# Side-chain swaps in a minibinder against 4a-hydroxytetrahydrobiopterin dehydratase

Target sequence: MPRILKIYSPDEIRQRLAGHTDWSLGDDNQLHASYTLKNFAQVMLFVNAIAHLAETANHHPDLLIHDWKHLTISLMTHDQGGITDLDLNLIQQIDALPRYAPA

Starting binder: GDDDGDLDEEEKLRIFVKLYMKGVKRLAKIIDEKRKIEEEELGEEAKEKLKKKIKKAIKKNEKDAKIIKKLYPDDPEAPEVFEQMANYLKTLLQ

Computed backbone of the complex, before any changes:
Amino acid sequence: MPRILKIYSPDEIRQRLAGHTDWSLGDDNQLHASYTLKNFAQVMLFVNAIAHLAETANHHPDLLIHDWKHLTISLMTHDQGGITDLDLNLIQQIDALPRYAPA
Amino acid sequence: GDDDGDLDEEEKLRIFVKLYMKGVKRLAKIIDEKRKIEEEELGEEAKEKLKKKIKKAIKKNEKDAKIIKKLYPDDPEAPEVFEQMANYLKTLLQ
Repeated sequence: MPRILKIYSPDEIRQRLAGHTDWSLGDDNQLHASYTLKNFAQVMLFVNAIAHLAETANHHPDLLIHDWKHLTISLMTHDQGGITDLDLNLIQQIDALPRYAPA
Repeated sequence: GDDDGDLDEEEKLRIFVKLYMKGVKRLAKIIDEKRKIEEEELGEEAKEKLKKKIKKAIKKNEKDAKIIKKLYPDDPEAPEVFEQMANYLKTLLQ
């Protein structure tokens, strides 16, 4: 059965992002989050967890690891040209991931 | 001492990472199955089967939290990682 994906307006996106304080809608019409973690190992652990969620959902964000302990995520549904439930559902899953690792 | 001095810090971290990734994999499978049930409008048998899997996953995360609490007795945030995953799974039972 083909899936029909709603493309959300900017106002709807901002409403749906209420409570997801790490995420915002950028001028490029993509969802963005930035993280400063304790160290490179913690970044890699978080990235591996995100990768597993993305593979399971068959929906993949852009991930940029930079300056050894920083992670930037960018997310949209490229084949639909906008933000869909695929993006918003993945954000909920990423926000459910703990980001702590012991020293 | 009489703490966990038999394991060095690298071995403890390896155990933590292993259990963390097992928890993430359990969470991902449950979320994917829940979505399939909703999209395919599957019936009560599928929903009850998932509910049992969620309860089992909650218990595994709680057991892992206890393991990590013993490994890291001075770091209460470490076992909270697994408690957070268990609590999220509890919200999926609603």

The target is a 4a-hydroxytetrahydrobiopterin dehydratase from Chloroflexota, or possibly one domain of it, and the binder is a helical protein of 94 residues. All structures and outcomes here are computed, and none is confirmed by experiment.

The site on the target combines a helical surface, including Leu45, Ala49, His52, Thr56, Gln93 and Ala96, with a loop running from Leu97 to Pro102. Binder helix 1 touches both parts, while helix 3 and the loop before it meet mainly the target's loop. Each step modifies the working design, meaning the best one so far.

## Step 1: K29E

K29E is worth a look, because it reverses a charge yet hardly moves predicted binding. Neither lysine nor glutamate at this helix 1 position makes a steady contact with the target. Elsewhere, binder Gln84 loses touch with target Pro98 at little apparent cost. The swap is not kept.

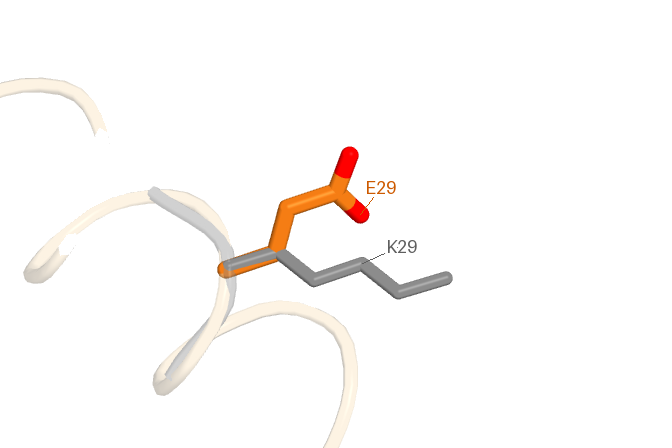
K29E is shown with the old binder laid onto the new pose, the old side chain gray and the new one orange; target residues, otherwise blue, are too distant to appear. Each close-up shows one of several predicted models, with close polar atoms joined by dashes; the discussion ignores those that don't recur across predictions.

## Step 2: A28L

The binder is modified through A28L, and its predicted affinity falls sharply. Ala28 on helix 1 rests against target Thr56, whereas the variant cannot be placed on the target with confidence. There is probably too little room here for leucine, and alanine stays.

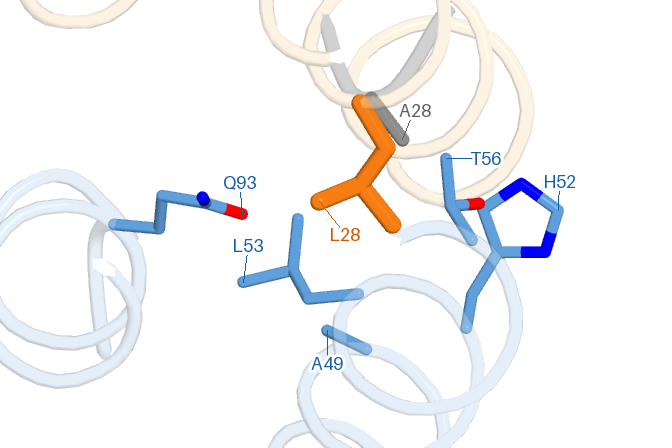
A28L is laid onto the earlier pose, near target Ala49, His52, Leu53, Thr56 and Gln93.

## Step 3: F16H

The predicted effect of F16H on binding is detrimental. Phe16 on helix 1 lies against target Ala101 and Pro102, and with histidine no reliable binding arrangement emerges. A smaller, more polar ring may be a poorer partner for these nonpolar residues. The swap is dropped.

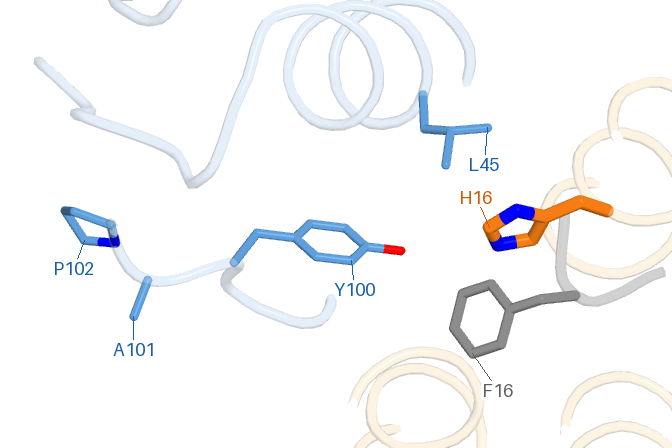
F16H is shown with target Leu45, Tyr100, Ala101 and Pro102.

## Step 4: Y20F/E77P

Carrying Y20F/E77P, the binder is expected to attach less firmly. Tyr20 on helix 1 contacts target Leu45, Ala49 and Pro98 and hydrogen-bonds to the Pro98 backbone, while Glu77 on helix 3 meets target Tyr100. The variant's placement is uncertain. Phenylalanine lacks the hydroxyl for that bond and proline constrains the backbone, so either could be responsible. Neither is kept.

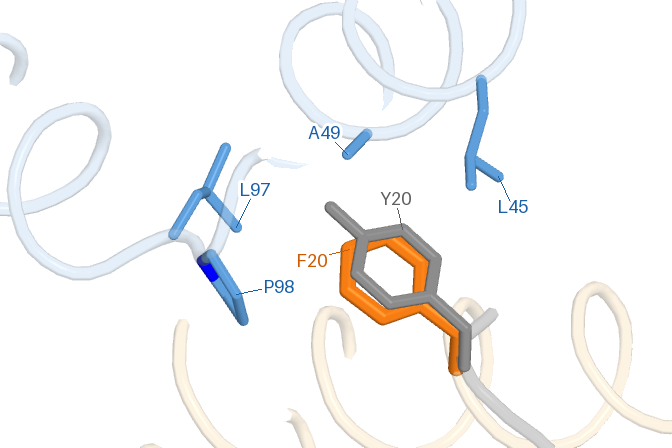
Y20F is shown with target Leu45, Ala49, Leu97 and Pro98.

## Step 5: Y72N

With Y72N, the binder's modelled hold loosens. Tyr72, in a binder loop, leans on target Pro102, but asparagine finds no steady partner. The binder shifts: its Phe16 leaves target Ala101 and Pro102 for Leu45, and its Tyr20 loses the backbone hydrogen bond. Tyr72 thus seems to help seat the binder, and it stays.

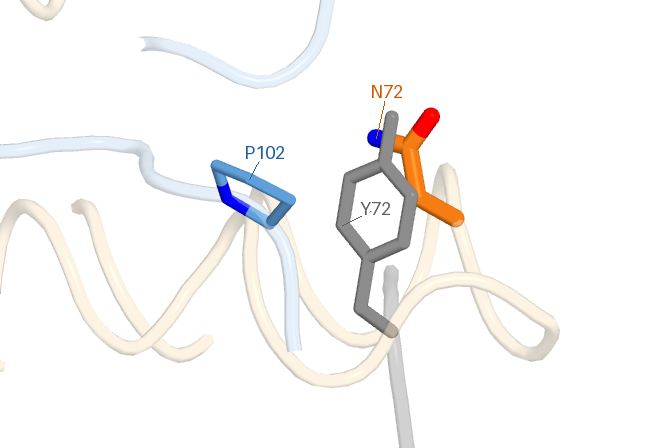
Y72N is shown beside target Pro102.

## Step 6: Y20I/M85N

The Y20I/M85N change is predicted to hurt binding badly. Binder Tyr20 and Met85, the latter on helix 3, both touch target Pro98, and the variant yields no dependable pose. Losing a ring, a hydroxyl and a nonpolar chain around that proline is a plausible cause, though the two swaps cannot be separated. Both are discarded.

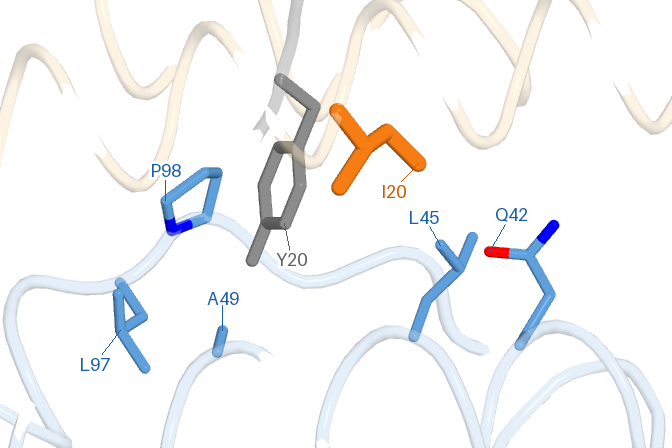
Y20I is shown with target Gln42, Leu45, Ala49, Leu97 and Pro98.

## Step 7: L13M/D75Y

L13M/D75Y deserves a look, because it impairs predicted binding. Leu13 on helix 1 touches target Pro102, and Asp75 in the binder loop both contacts and hydrogen-bonds to target Tyr100. A bulky tyrosine might disrupt that pairing, but the new pose is too uncertain to tell, and methionine may also contribute. The working design is unchanged.

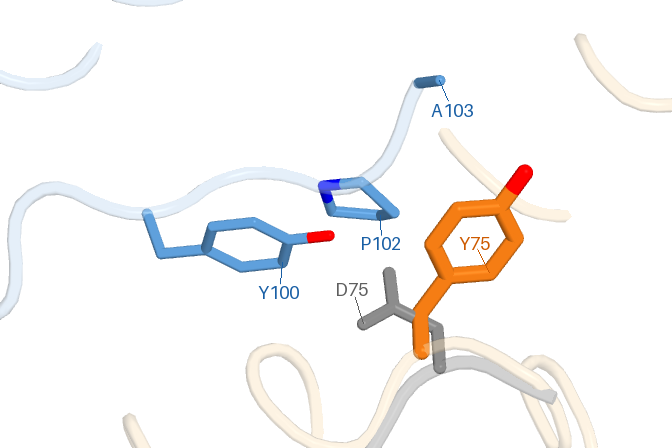
D75Y is laid onto the earlier pose, near target Tyr100, Pro102 and Ala103.

## Step 8: F16T/E77Y

When the binder is modified through F16T/E77Y, its computed affinity falls steeply. The swaps remove the ring facing target Ala101 and Pro102 and replace the glutamate beside target Tyr100. No trustworthy pose results, so the new contacts are unknown and this pair alone cannot assign blame. It is set aside.

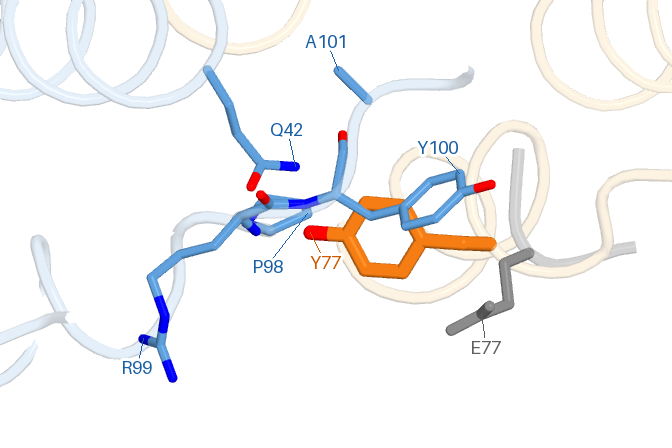
E77Y is laid onto the earlier pose, near target Gln42, Pro98, Arg99, Tyr100 and Ala101.

## Step 9: M85F

The predicted effect of M85F on binding is strongly favorable. On helix 3, phenylalanine meets target Pro98 just as methionine does, so no new partner explains the gain. A reasonable inference is a better fit, since a flat, rigid aromatic ring stacks well against proline. Phe85 enters the working design.

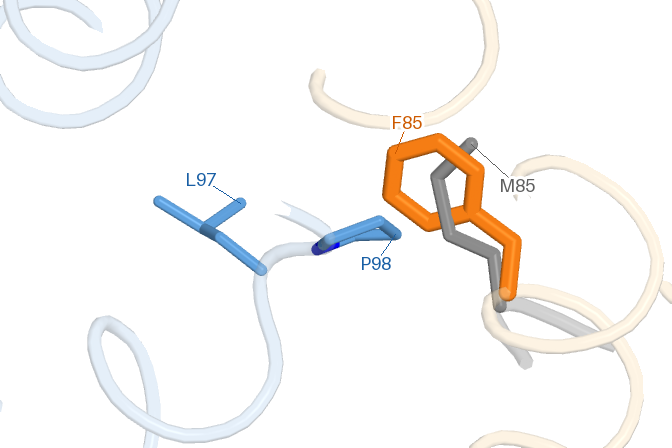
M85F is shown with target Leu97 and Pro98.

## Step 10: A78T/V81A

Carrying A78T/V81A, the binder is predicted to attach far less firmly. On helix 3, Thr78 presses against target Tyr100, which Ala78 only grazes. However, Val81 contacts both target Pro98 and Tyr100, while Ala81 merely brushes Pro98. Packing is also lost between binder Tyr20 and target Ala49, and between binder Asp75 and target Tyr100. The missing valine bulk may be the cause, but it is not tested alone. Both swaps are dropped.

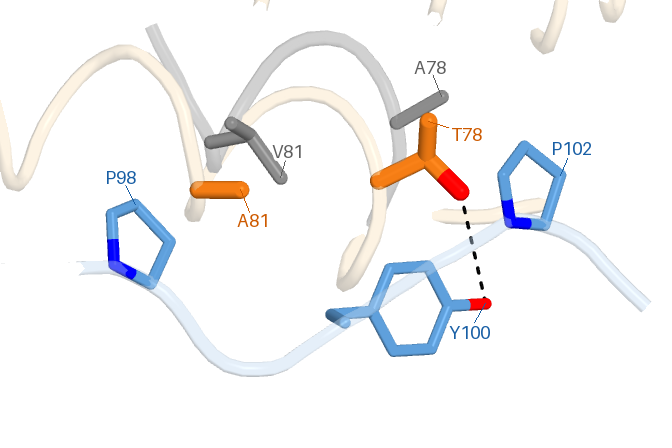
V81A and A78T are shown with target Pro98, Tyr100 and Pro102.

## Step 11: F16T

With F16T, the binder's computed hold loosens greatly. Threonine gives up target Ala101 and Pro102 and scarcely reaches Tyr100. Binder Tyr72 also leaves target Pro102, and binder Ala28 and Asp32 leave target Thr56. A new contact from binder Leu27 to target Ala96 and a hydrogen bond from Asp32 to target Gln93 do not compensate. The swap is costly even without E77Y, and Phe16 stays.

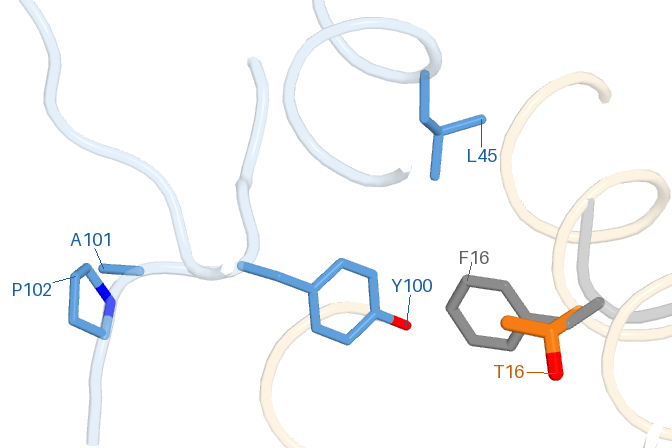
F16T is shown with target Leu45, Tyr100, Ala101 and Pro102.

## Step 12: D32G/Y88S

The D32G/Y88S change severely hurts predicted binding. On helix 1, glycine loses the contact Asp32 makes with target Thr56. On helix 3, Tyr88 rests on target Ala96 and, in the working design, hydrogen-bonds to target Gln92; serine instead bonds to the Ala96 backbone. Binder Ala28 also leaves Thr56, while binder Phe16 and Leu27 pick up target Leu45 and Ala96, respectively. Lost packing or a helix weakened by glycine could explain the result. Neither swap is kept.

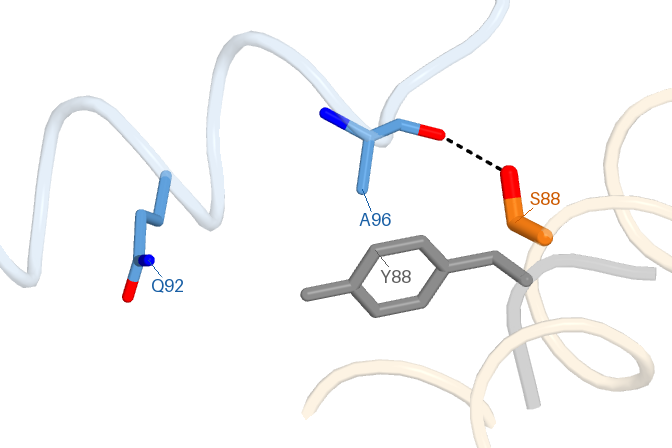
Y88S is shown with target Gln92 and Ala96.

## Step 13: Y20N

Y20N merits a look, because it greatly impairs modelled binding. Asparagine only skims target Leu45 and Pro98, losing tyrosine's contact with Ala49 and its backbone hydrogen bond. Binder Met21 comes away from target Ala49 too. A short polar side chain apparently cannot bridge the target's helix and loop, so Tyr20 remains.

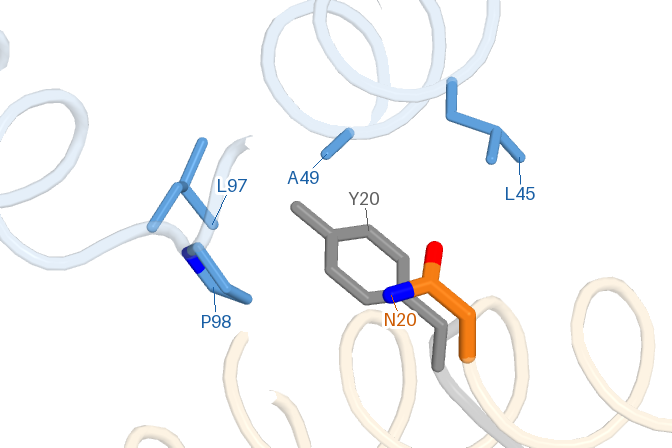
Y20N is shown with target Leu45, Ala49, Leu97 and Pro98.

## Step 14: F16Y/A78D

The binder is altered through F16Y/A78D, and its expected affinity drops sharply. Tyr16 contacts target Leu45 in place of Ala101 and Pro102, and Asp78 loses alanine's faint touch on target Tyr100. The surrounding contacts rearrange as in step 11, with an added salt bridge from binder Asp75 to target Lys38. Extra polarity may be unwelcome at either swapped position, and both swaps are rejected.

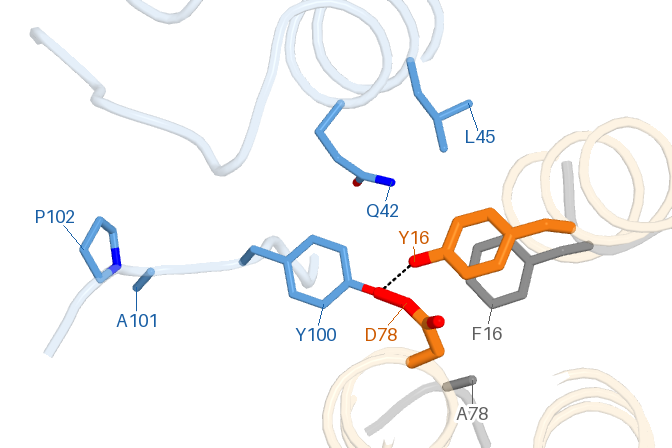
F16Y and A78D are shown with target Gln42, Leu45, Tyr100, Ala101 and Pro102.

## Step 15: D32L

The predicted effect of D32L on binding is about neutral. Leucine sits against target Thr56 as aspartate does, suggesting that this contact needs no charge. The working design keeps Asp32.

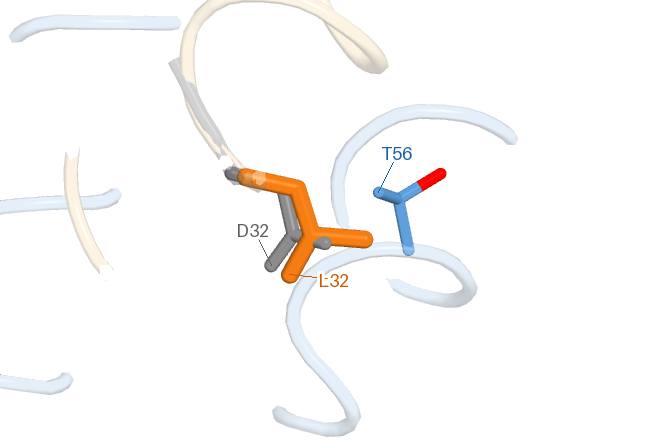
D32L is shown beside target Thr56.

## Step 16: V17E/E48K

Carrying V17E/E48K, the binder is expected to attach more firmly. Glu17 on helix 1 retains valine's contact with target Leu45, perhaps through its methylene groups. Binder position 48, on helix 2, has no steady target contact before or after. The contacts do not explain the gain, and neither swap can be credited alone. Both are carried forward.

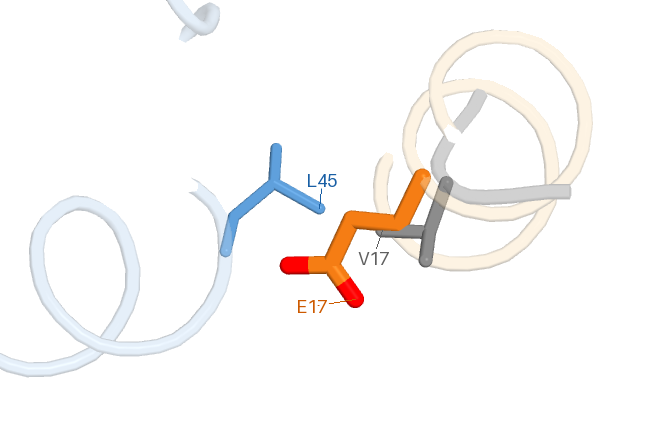
V17E is shown beside target Leu45.

## The resulting design: V17E/E48K/M85F

The best design overall carries V17E/E48K/M85F. It has a confidently modelled interface and is predicted to bind far better than the starting binder.

Final binder: GDDDGDLDEEEKLRIFEKLYMKGVKRLAKIIDEKRKIEEEELGEEAKKKLKKKIKKAIKKNEKDAKIIKKLYPDDPEAPEVFEQFANYLKTLLQ

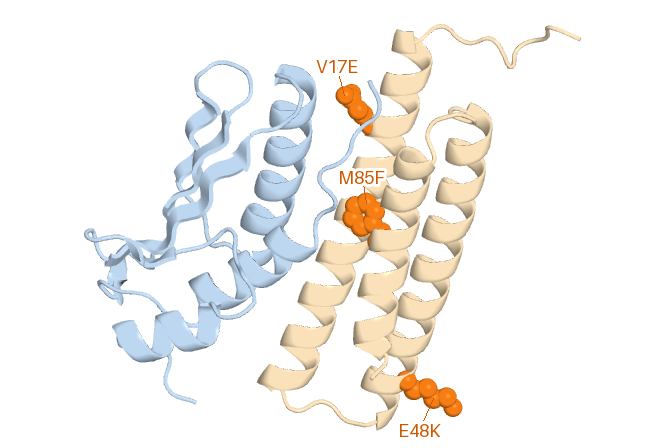
The whole final complex is shown with the target pale blue, the binder pale orange and the side chains that differ from the start as orange spheres.

## What this target wants from a binder

The predictions favor aromatic and nonpolar side chains around the target's loop. At target Pro98, they prefer phenylalanine at binder position 85 and tyrosine at 20, which also reaches the helical surface and bonds to the loop's backbone. At target Pro102, they prefer binder Phe16 and Tyr72. They also support keeping binder Val81, Asp75 and Glu77 near target Tyr100, and binder Tyr88 near target Ala96, although that evidence comes only from paired swaps.

Opposite target Thr56, binder position 28 favors a small alanine, while 32 accepts aspartate or leucine. Binder Glu17 and Lys48 are favored as a pair, for unclear reasons. The predictions argue against adding bulk at 28 and against replacing the rings at 16, 20 or 72 with smaller polar side chains, even when new contacts appear elsewhere.